Student: The target is a DUF1311 domain-containing protein from Pseudomonadota: MSKPIRLSFIAFVLYSPFAFAEPLPKSAKEAGARYAQALGAAETCDGLRVGKMAEALKNEFSGNDLKAFNAQAADVYASWQKVKNCSRPLDPNPCRIMIQLSCQSAVSEIGPEGSAIPHLLEIGGH

The starting nanobody, numbered sequentially, is: QVQLVESGGGLVQPGGSLRLSCVASGFTFSRYAMNWFRQAPGKEREFVAGVVAGSGTTYYADSVKGRFTVSRDDAKNTVYLQMNSLKPEDTGVYYCKRVVSAFGDDLWGQGTQVTVSS

Structure prediction before any mutation:
């Protein structure tokens, strides 16, 4: 094999787990929201766990960006606690649907093939 | 500036149809799930329908399943709610929401009124 598969500048950028998954401007707040989505979904949804990329994402921020990250993460995590603790004893279907929607959205957006940021959330019984 | 603007509400007779639109600006629309909620007078907002980013999977409240269809057009930064076979109990203000959790106070539109009445 005289020509190894090379990662050119463009190919390397295409395979970076973070370079194409994160939006421009305000990414610290959006990253914080996604970080908390991973934590909340792992606590709420069966068969999900926080992926290693969640802490890697947080570690990309410092200073005022980390403050924005943490503030947004706190708000989103509190919202996930409302999802987890949803209770309507006389009519449980709205809670069931909200939990199902929240969990499926998390897998689709931040799971292993997540359309927003992959690998913040992993499937598996850990 | 980041915003959501709903439109397409109105007065309609039972059995009629409406199509709601929600146009997003100021953020990367294709990376967010989008939900529709509604609020009748004196009641809390309730989930109606949602569409996830990427896969486009849709979810519906039991009360609207089979009658309403949610869809999205990422090229137009727009989420739609097609409402068929409308009933008086569908009356309310309809809101779209950008979602990172089902209950979070993320980004809401101002709402559009739907009134189903004889």

All structures and outcomes here come from prediction, not measurement, and real binding may differ.

The binder's Y32, in CDR1, only grazes target E30, R34 and E109. Does Y32M improve predicted binding?

Tutor: No, it makes it worse, and the model cannot place the binder with confidence. The ring may support the loop's shape. The starting design remains the template, our best so far.

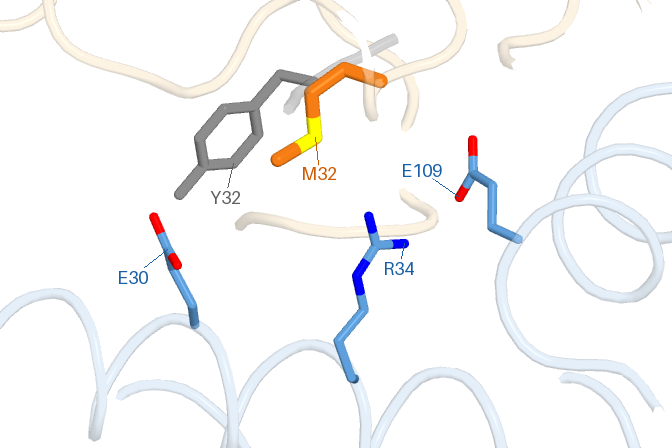
Y32M near target E30, R34 and E109, with the old side chain gray, the new one orange and target residues blue. Here and below, any dashes link polar atoms that lie close in one sampled model; the text counts only contacts that most of the models share.

Student: R31 makes a backbone hydrogen bond to target R34 and rests on A116, while Y59 in CDR2 lies against target L101 and Q104. Is R31M+Y59I predicted to be harmful or helpful?

Tutor: Neither, so the template stays. M31 keeps the same contacts, and I59 meets target Q100 and L101. A backbone bond needs no particular side chain, which may explain the tolerance at 31.

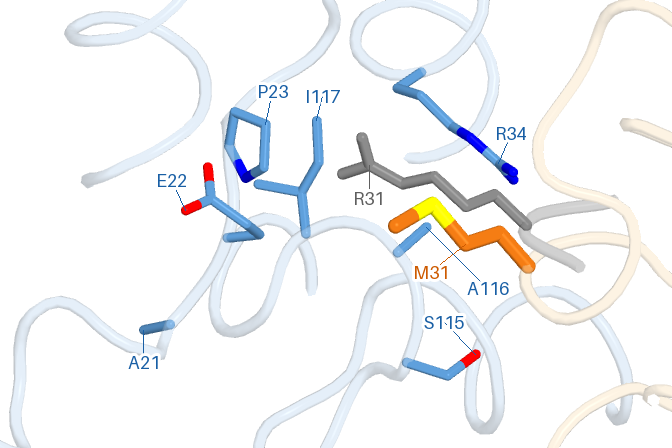
R31M with target R34, S115 and A116.

Student: V100, in CDR3, touches target A33 and V76 and forms a backbone hydrogen bond with W80. Would V100H leave predicted binding unaffected?

Tutor: No, it would drop, and the pose becomes uncertain. A polar imidazole probably suits that nonpolar patch poorly.

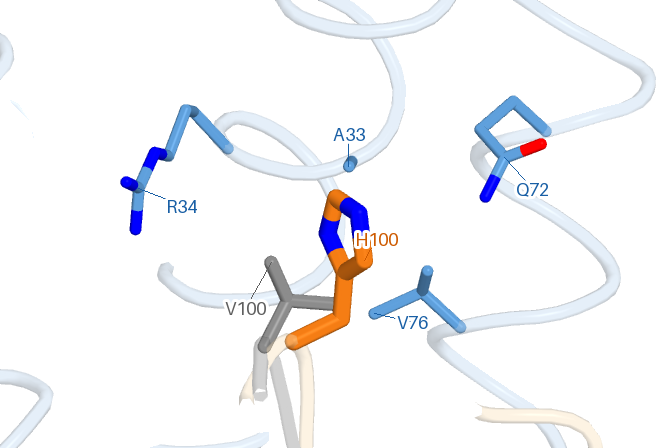
V100H with target A33, R34, Q72 and V76.

Student: Suppose we swap that valine along with A102, which sits against target M98. Would V100G+A102S be a predicted upgrade?

Tutor: No, a downgrade, with no reliable docking. Glycine removes a nonpolar side chain and serine adds polarity beside a methionine. Either could be responsible.

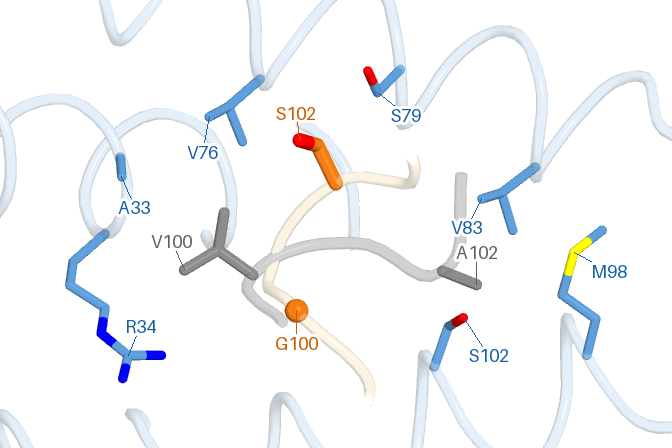
V100G+A102S with target A33, V76, M98 and S102.

Student: D105 in CDR3 just brushes target S79, and Y32 has its light contacts. Is Y32M+D105G a stronger binder in the model?

Tutor: No, a weaker one, again without a trustworthy pose. Y32M alone already does that, so we learn little about D105G.

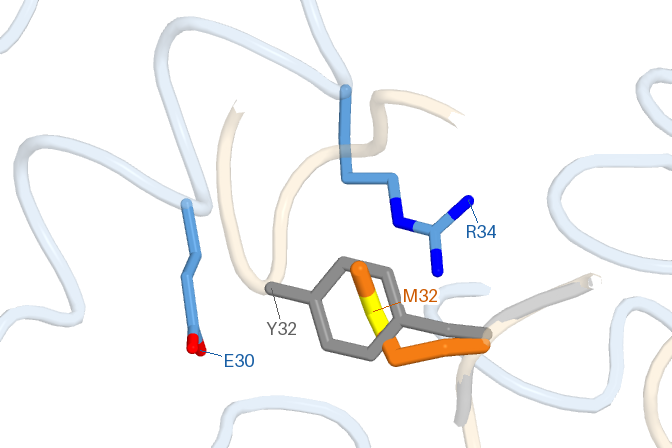
Y32M near target E30 and R34, with the variant laid onto the earlier design's pose.

Student: Take R31 again, beside target R34 and A116. Pick the word for R31N's predicted binding: stronger or weaker?

Tutor: Much stronger, and this variant becomes the template. N31 keeps the same contacts. Binder Y32, N35 and Y59 gain packing on target R34, L101 and I97 respectively, while V52 leaves target S108 and D62 loses its salt bridge to target R96. The binder may settle differently, but contacts at 31 don't explain the gain.

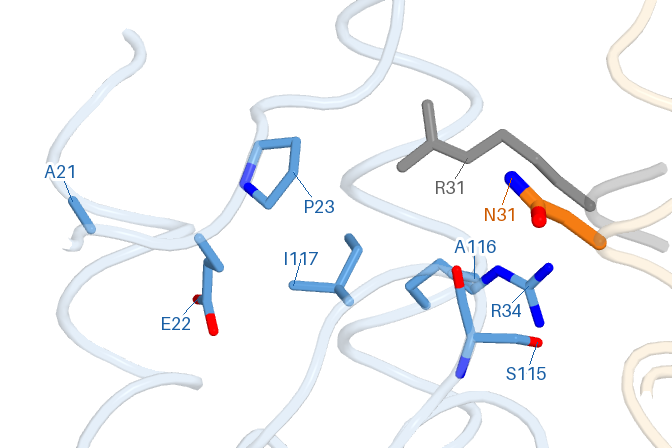
R31N with target R34, S115 and A116.

Student: V100 now touches target Q37 and V76, keeping its backbone bond to W80, and S101 leans on that tryptophan. Does V100F+S101N improve predicted binding?

Tutor: Yes, greatly, giving a new template. F100 spreads across target A33, R34, Q37 and V76, and its backbone bond moves to Q37. N101 hydrogen-bonds to target S79 and nestles against W80 and V83. Broader packing and the new polar bond could both contribute.

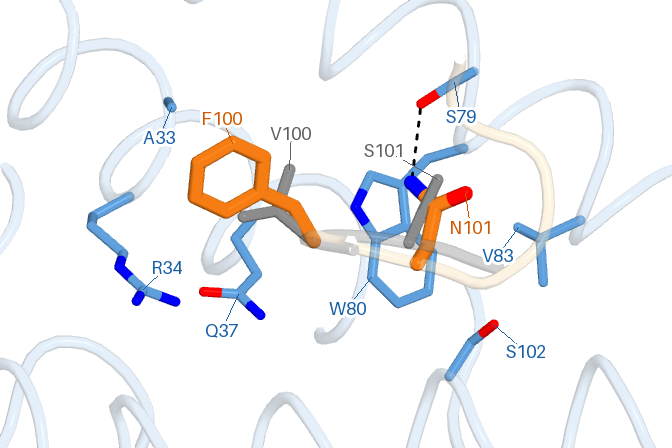
V100F+S101N with target A33, R34, Q37, S79, W80 and V83.

Student: N31 still contacts target R34 and A116. Is reverting it with N31R harmful or helpful to the modelled complex?

Tutor: Neither. Arginine makes the same contacts, and the template keeps N31. Asparagine's advantage seems to depend on context, perhaps fading once CDR3 fits better.

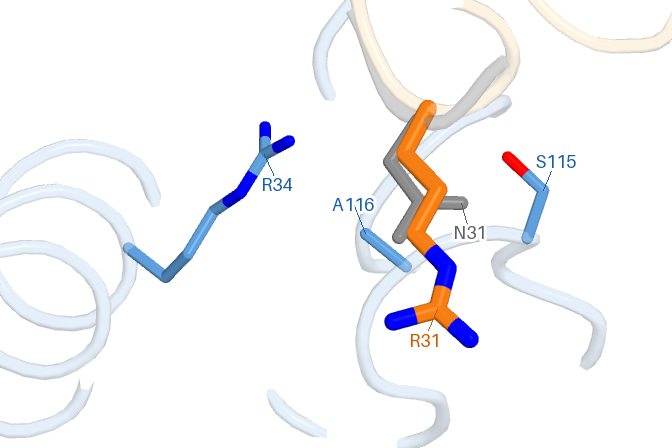
N31R with target R34, S115 and A116.

Student: Y32 skims target E30, R34 and E109, and Y59 now covers target I97, Q100, L101 and Q104. Would Y32T+Y59M leave predicted binding unaffected?

Tutor: No, it would fall sharply. T32 gains a hydrogen bond to target R34, but M59 reaches only Q100 and L101. Losing either ring could be costly, and the new bond does not compensate.

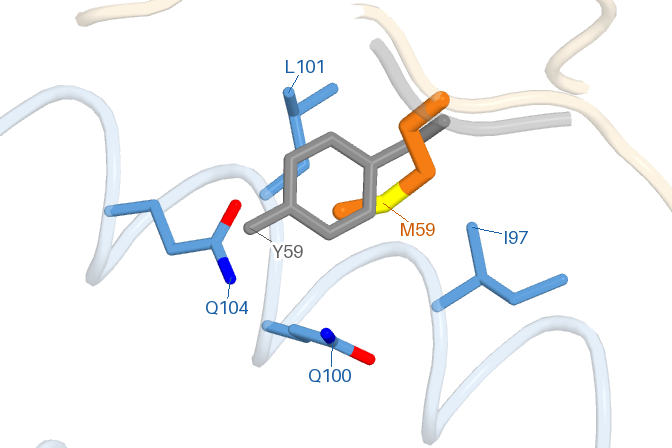
Y59M with target I97, Q100, L101 and Q104.

Student: V99 hardly reaches target E109, while F100 spans target A33, R34, Q37 and V76. Would V99I+F100L be an upgrade for predicted binding?

Tutor: No, a downgrade. I99 only grazes target L101, and L100 keeps phenylalanine's partners. Leucine may fill the space less well than a flat ring, though V99I could also be the cause.

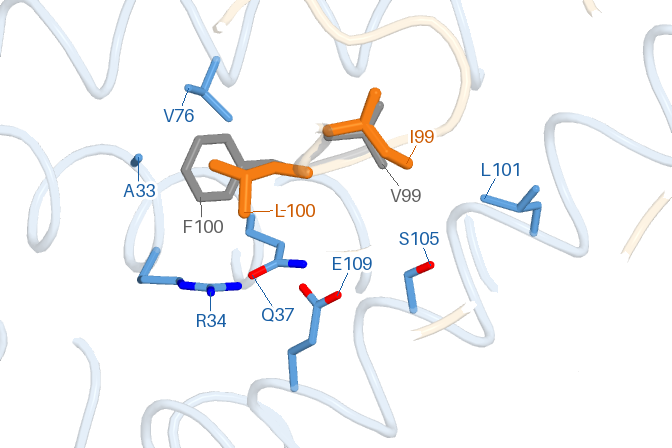
V99I+F100L with target A33, R34, Q37, V76, L101 and E109.

Student: Y32 sits lightly by target E30, R34 and E109. Is the Y32W variant predicted to bind more strongly?

Tutor: No, far more weakly. Tryptophan makes the same faint contacts, so they don't explain it. Every variant replacing Y32 fares worse, which suggests tyrosine's particular shape supports the binder's loops.

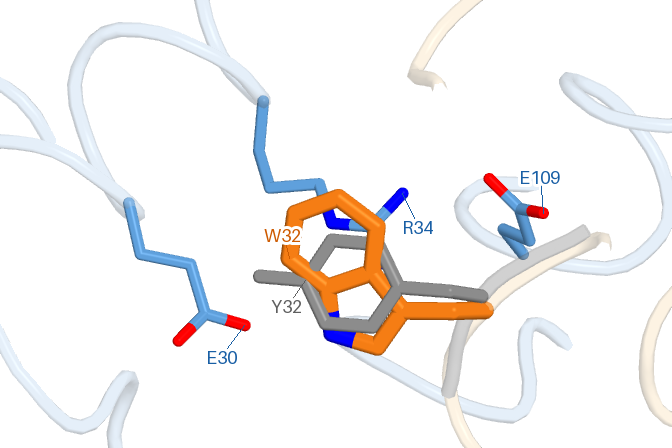
Y32W with target E30, R34 and E109.

Student: N101 bonds to target S79 and touches W80 and V83, while D105 brushes target K82. Is predicted binding stronger or weaker with N101V+D105Q?

Tutor: Much weaker. The binder shifts, leaving V101 just within reach of target Q72 and Q105 without a stable partner. Framework residues F37 and F47 come off target M98. Valine cannot make asparagine's side-chain hydrogen bond, a plausible cause, but the lost charge at 105 may matter too.

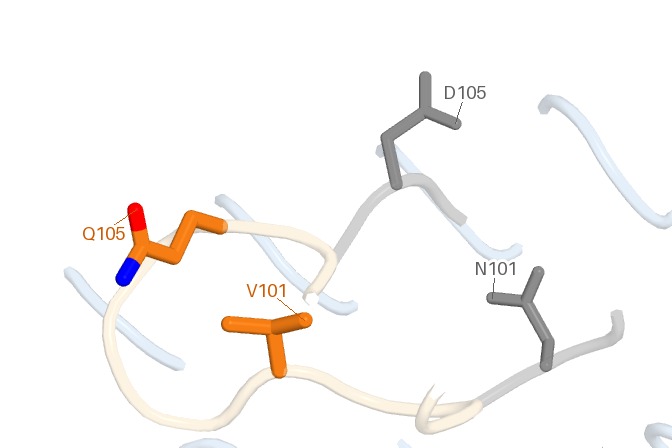
N101V+D105Q, with the old binder laid onto the new pose and no target residue close enough to draw.

Student: F103 in CDR3 lies against target K82, V83, C86 and M98. Does F103V improve predicted binding?

Tutor: No, it makes it far worse. Valine no longer reaches target C86, and binder F37 and F47 lose target M98. The large ring probably completes a hydrophobic cluster around that methionine.

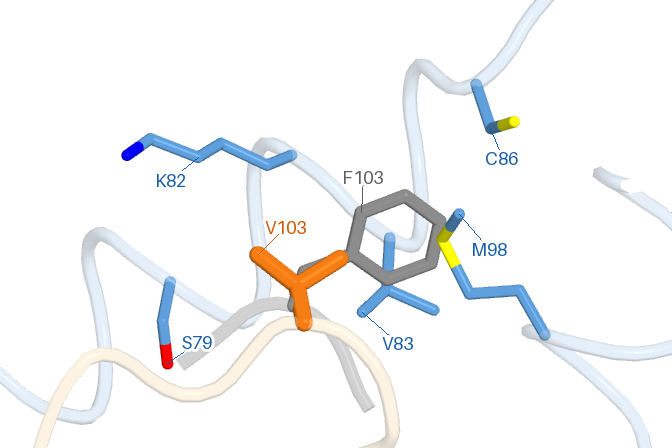
F103V with target K82, V83, C86 and M98.

Student: N31 is by target R34 and A116, and F100 covers target A33, R34, Q37 and V76. Is N31R+F100V predicted to harm or help?

Tutor: It does considerable harm. R31 adds a hydrogen bond to the backbone of target P23, but V100 loses A33 and R34. Since N31R alone is roughly neutral on this template, losing the phenylalanine is the likely cause.

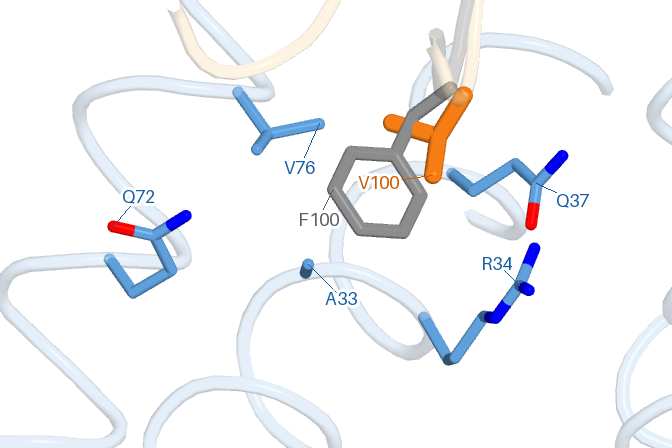
F100V with target A33, R34, Q37 and V76.

Student: A102 touches target M98 and makes a backbone hydrogen bond to target S102. Would A102L leave predicted binding unaffected?

Tutor: No, it would drop steeply. Leucine keeps both and reaches target L101, but binder N35 loses that same residue and D62 loses packing on target N93. The extra bulk may wedge the surfaces apart.

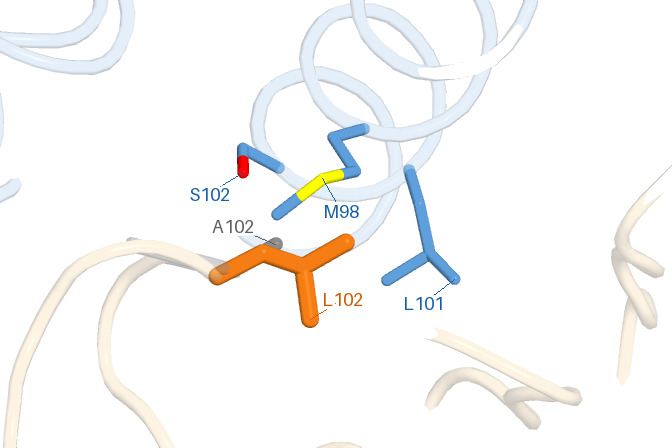
A102L with target M98, L101 and S102.

Student: Y59 lies across target I97, Q100, L101 and Q104. Would Y59F be an upgrade in the predictions?

Tutor: No, more of a wash, so the template keeps tyrosine. Phenylalanine meets the same residues, suggesting the ring does the packing and the hydroxyl is dispensable.

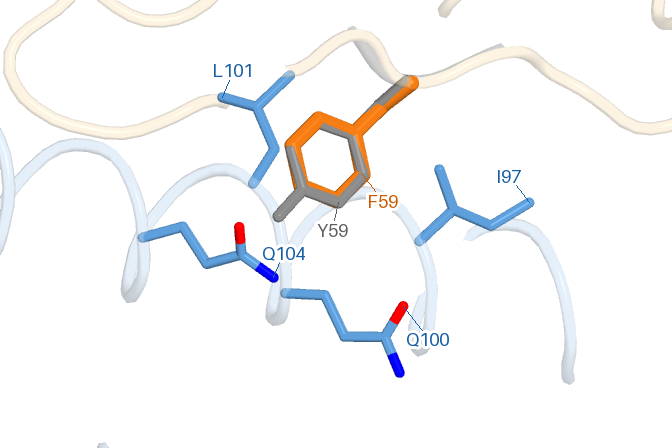
Y59F with target I97, Q100, L101 and Q104.

Student: F100 occupies the patch around target A33 and V76, and A102 sits by target M98 and S102. Is F100A+A102F a stronger predicted binder?

Tutor: No, much weaker, and the model finds no dependable placement. This probably empties a roomy site while crowding a tight one, though the swaps can't be separated here.

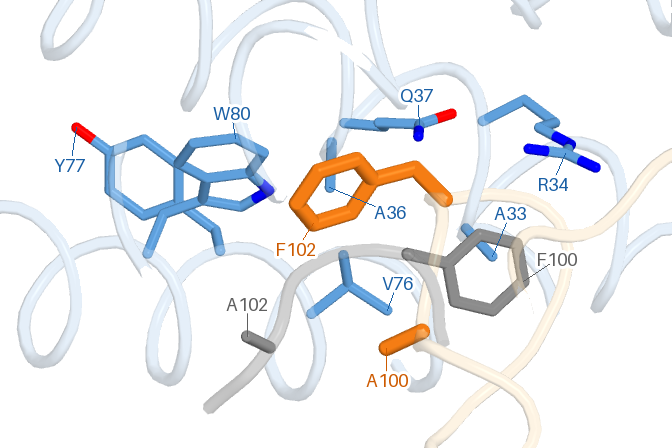
F100A+A102F near target A33, R34, Q37, V76 and W80, with the variant laid onto the earlier design's pose.

Student: G104 in CDR3 makes only glancing contact with target S79. Stronger or weaker predicted binding for G104Y?

Tutor: Weaker. Tyrosine hydrogen-bonds to target Q72 and touches D75, V76 and S79, yet binder F37 loses target M98. Glycine may permit a loop shape worth more than those additions.

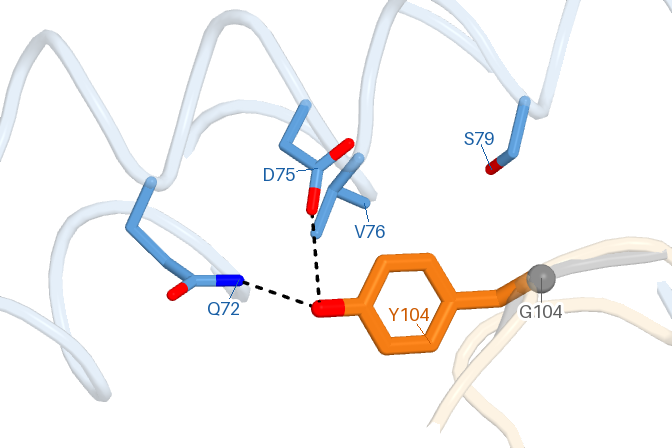
G104Y with target Q72, D75, V76 and S79.

Student: Which design comes out best overall?

Tutor: The template carrying R31N+V100F+S101N, predicted to bind far better than the start, with a confidently modelled interface: QVQLVESGGGLVQPGGSLRLSCVASGFTFSNYAMNWFRQAPGKEREFVAGVVAGSGTTYYADSVKGRFTVSRDDAKNTVYLQMNSLKPEDTGVYYCKRVFNAFGDDLWGQGTQVTVSS

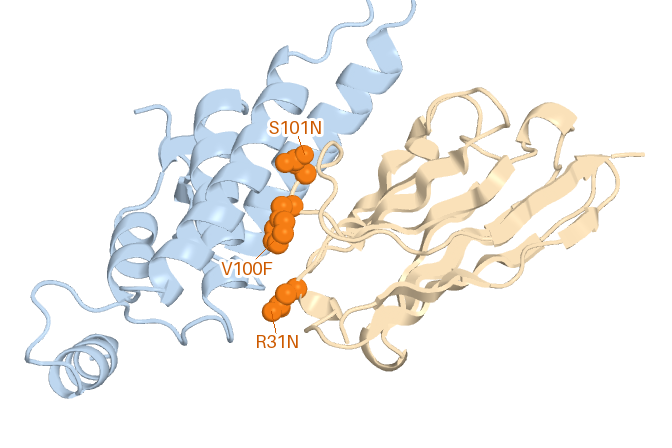
The final complex, with the target pale blue, the binder pale orange and side chains that differ from the start as orange spheres.

Student: What does this target want from a binder?

Tutor: The predictions favor a closely fitted CDR3 against a mostly helical surface. That means phenylalanine at 100 over target A33, R34, Q37 and V76, a small residue at 102, and a large hydrophobic ring at 103, which joins framework F37 and F47 around target M98. Asparagine at 101 appears to suit target S79, though it is never changed alone.

Outside CDR3, they favor keeping Y32, and either tyrosine or phenylalanine fits at 59 along target I97 to Q104. Position 31 binds through its backbone and accepts asparagine or arginine once CDR3 is improved.

They argue against small or polar residues at 100, shrinking 103, and adding bulk at 102 or 104. Extra contacts there fail to pay off in the model when packing around target M98 and L101 is disturbed.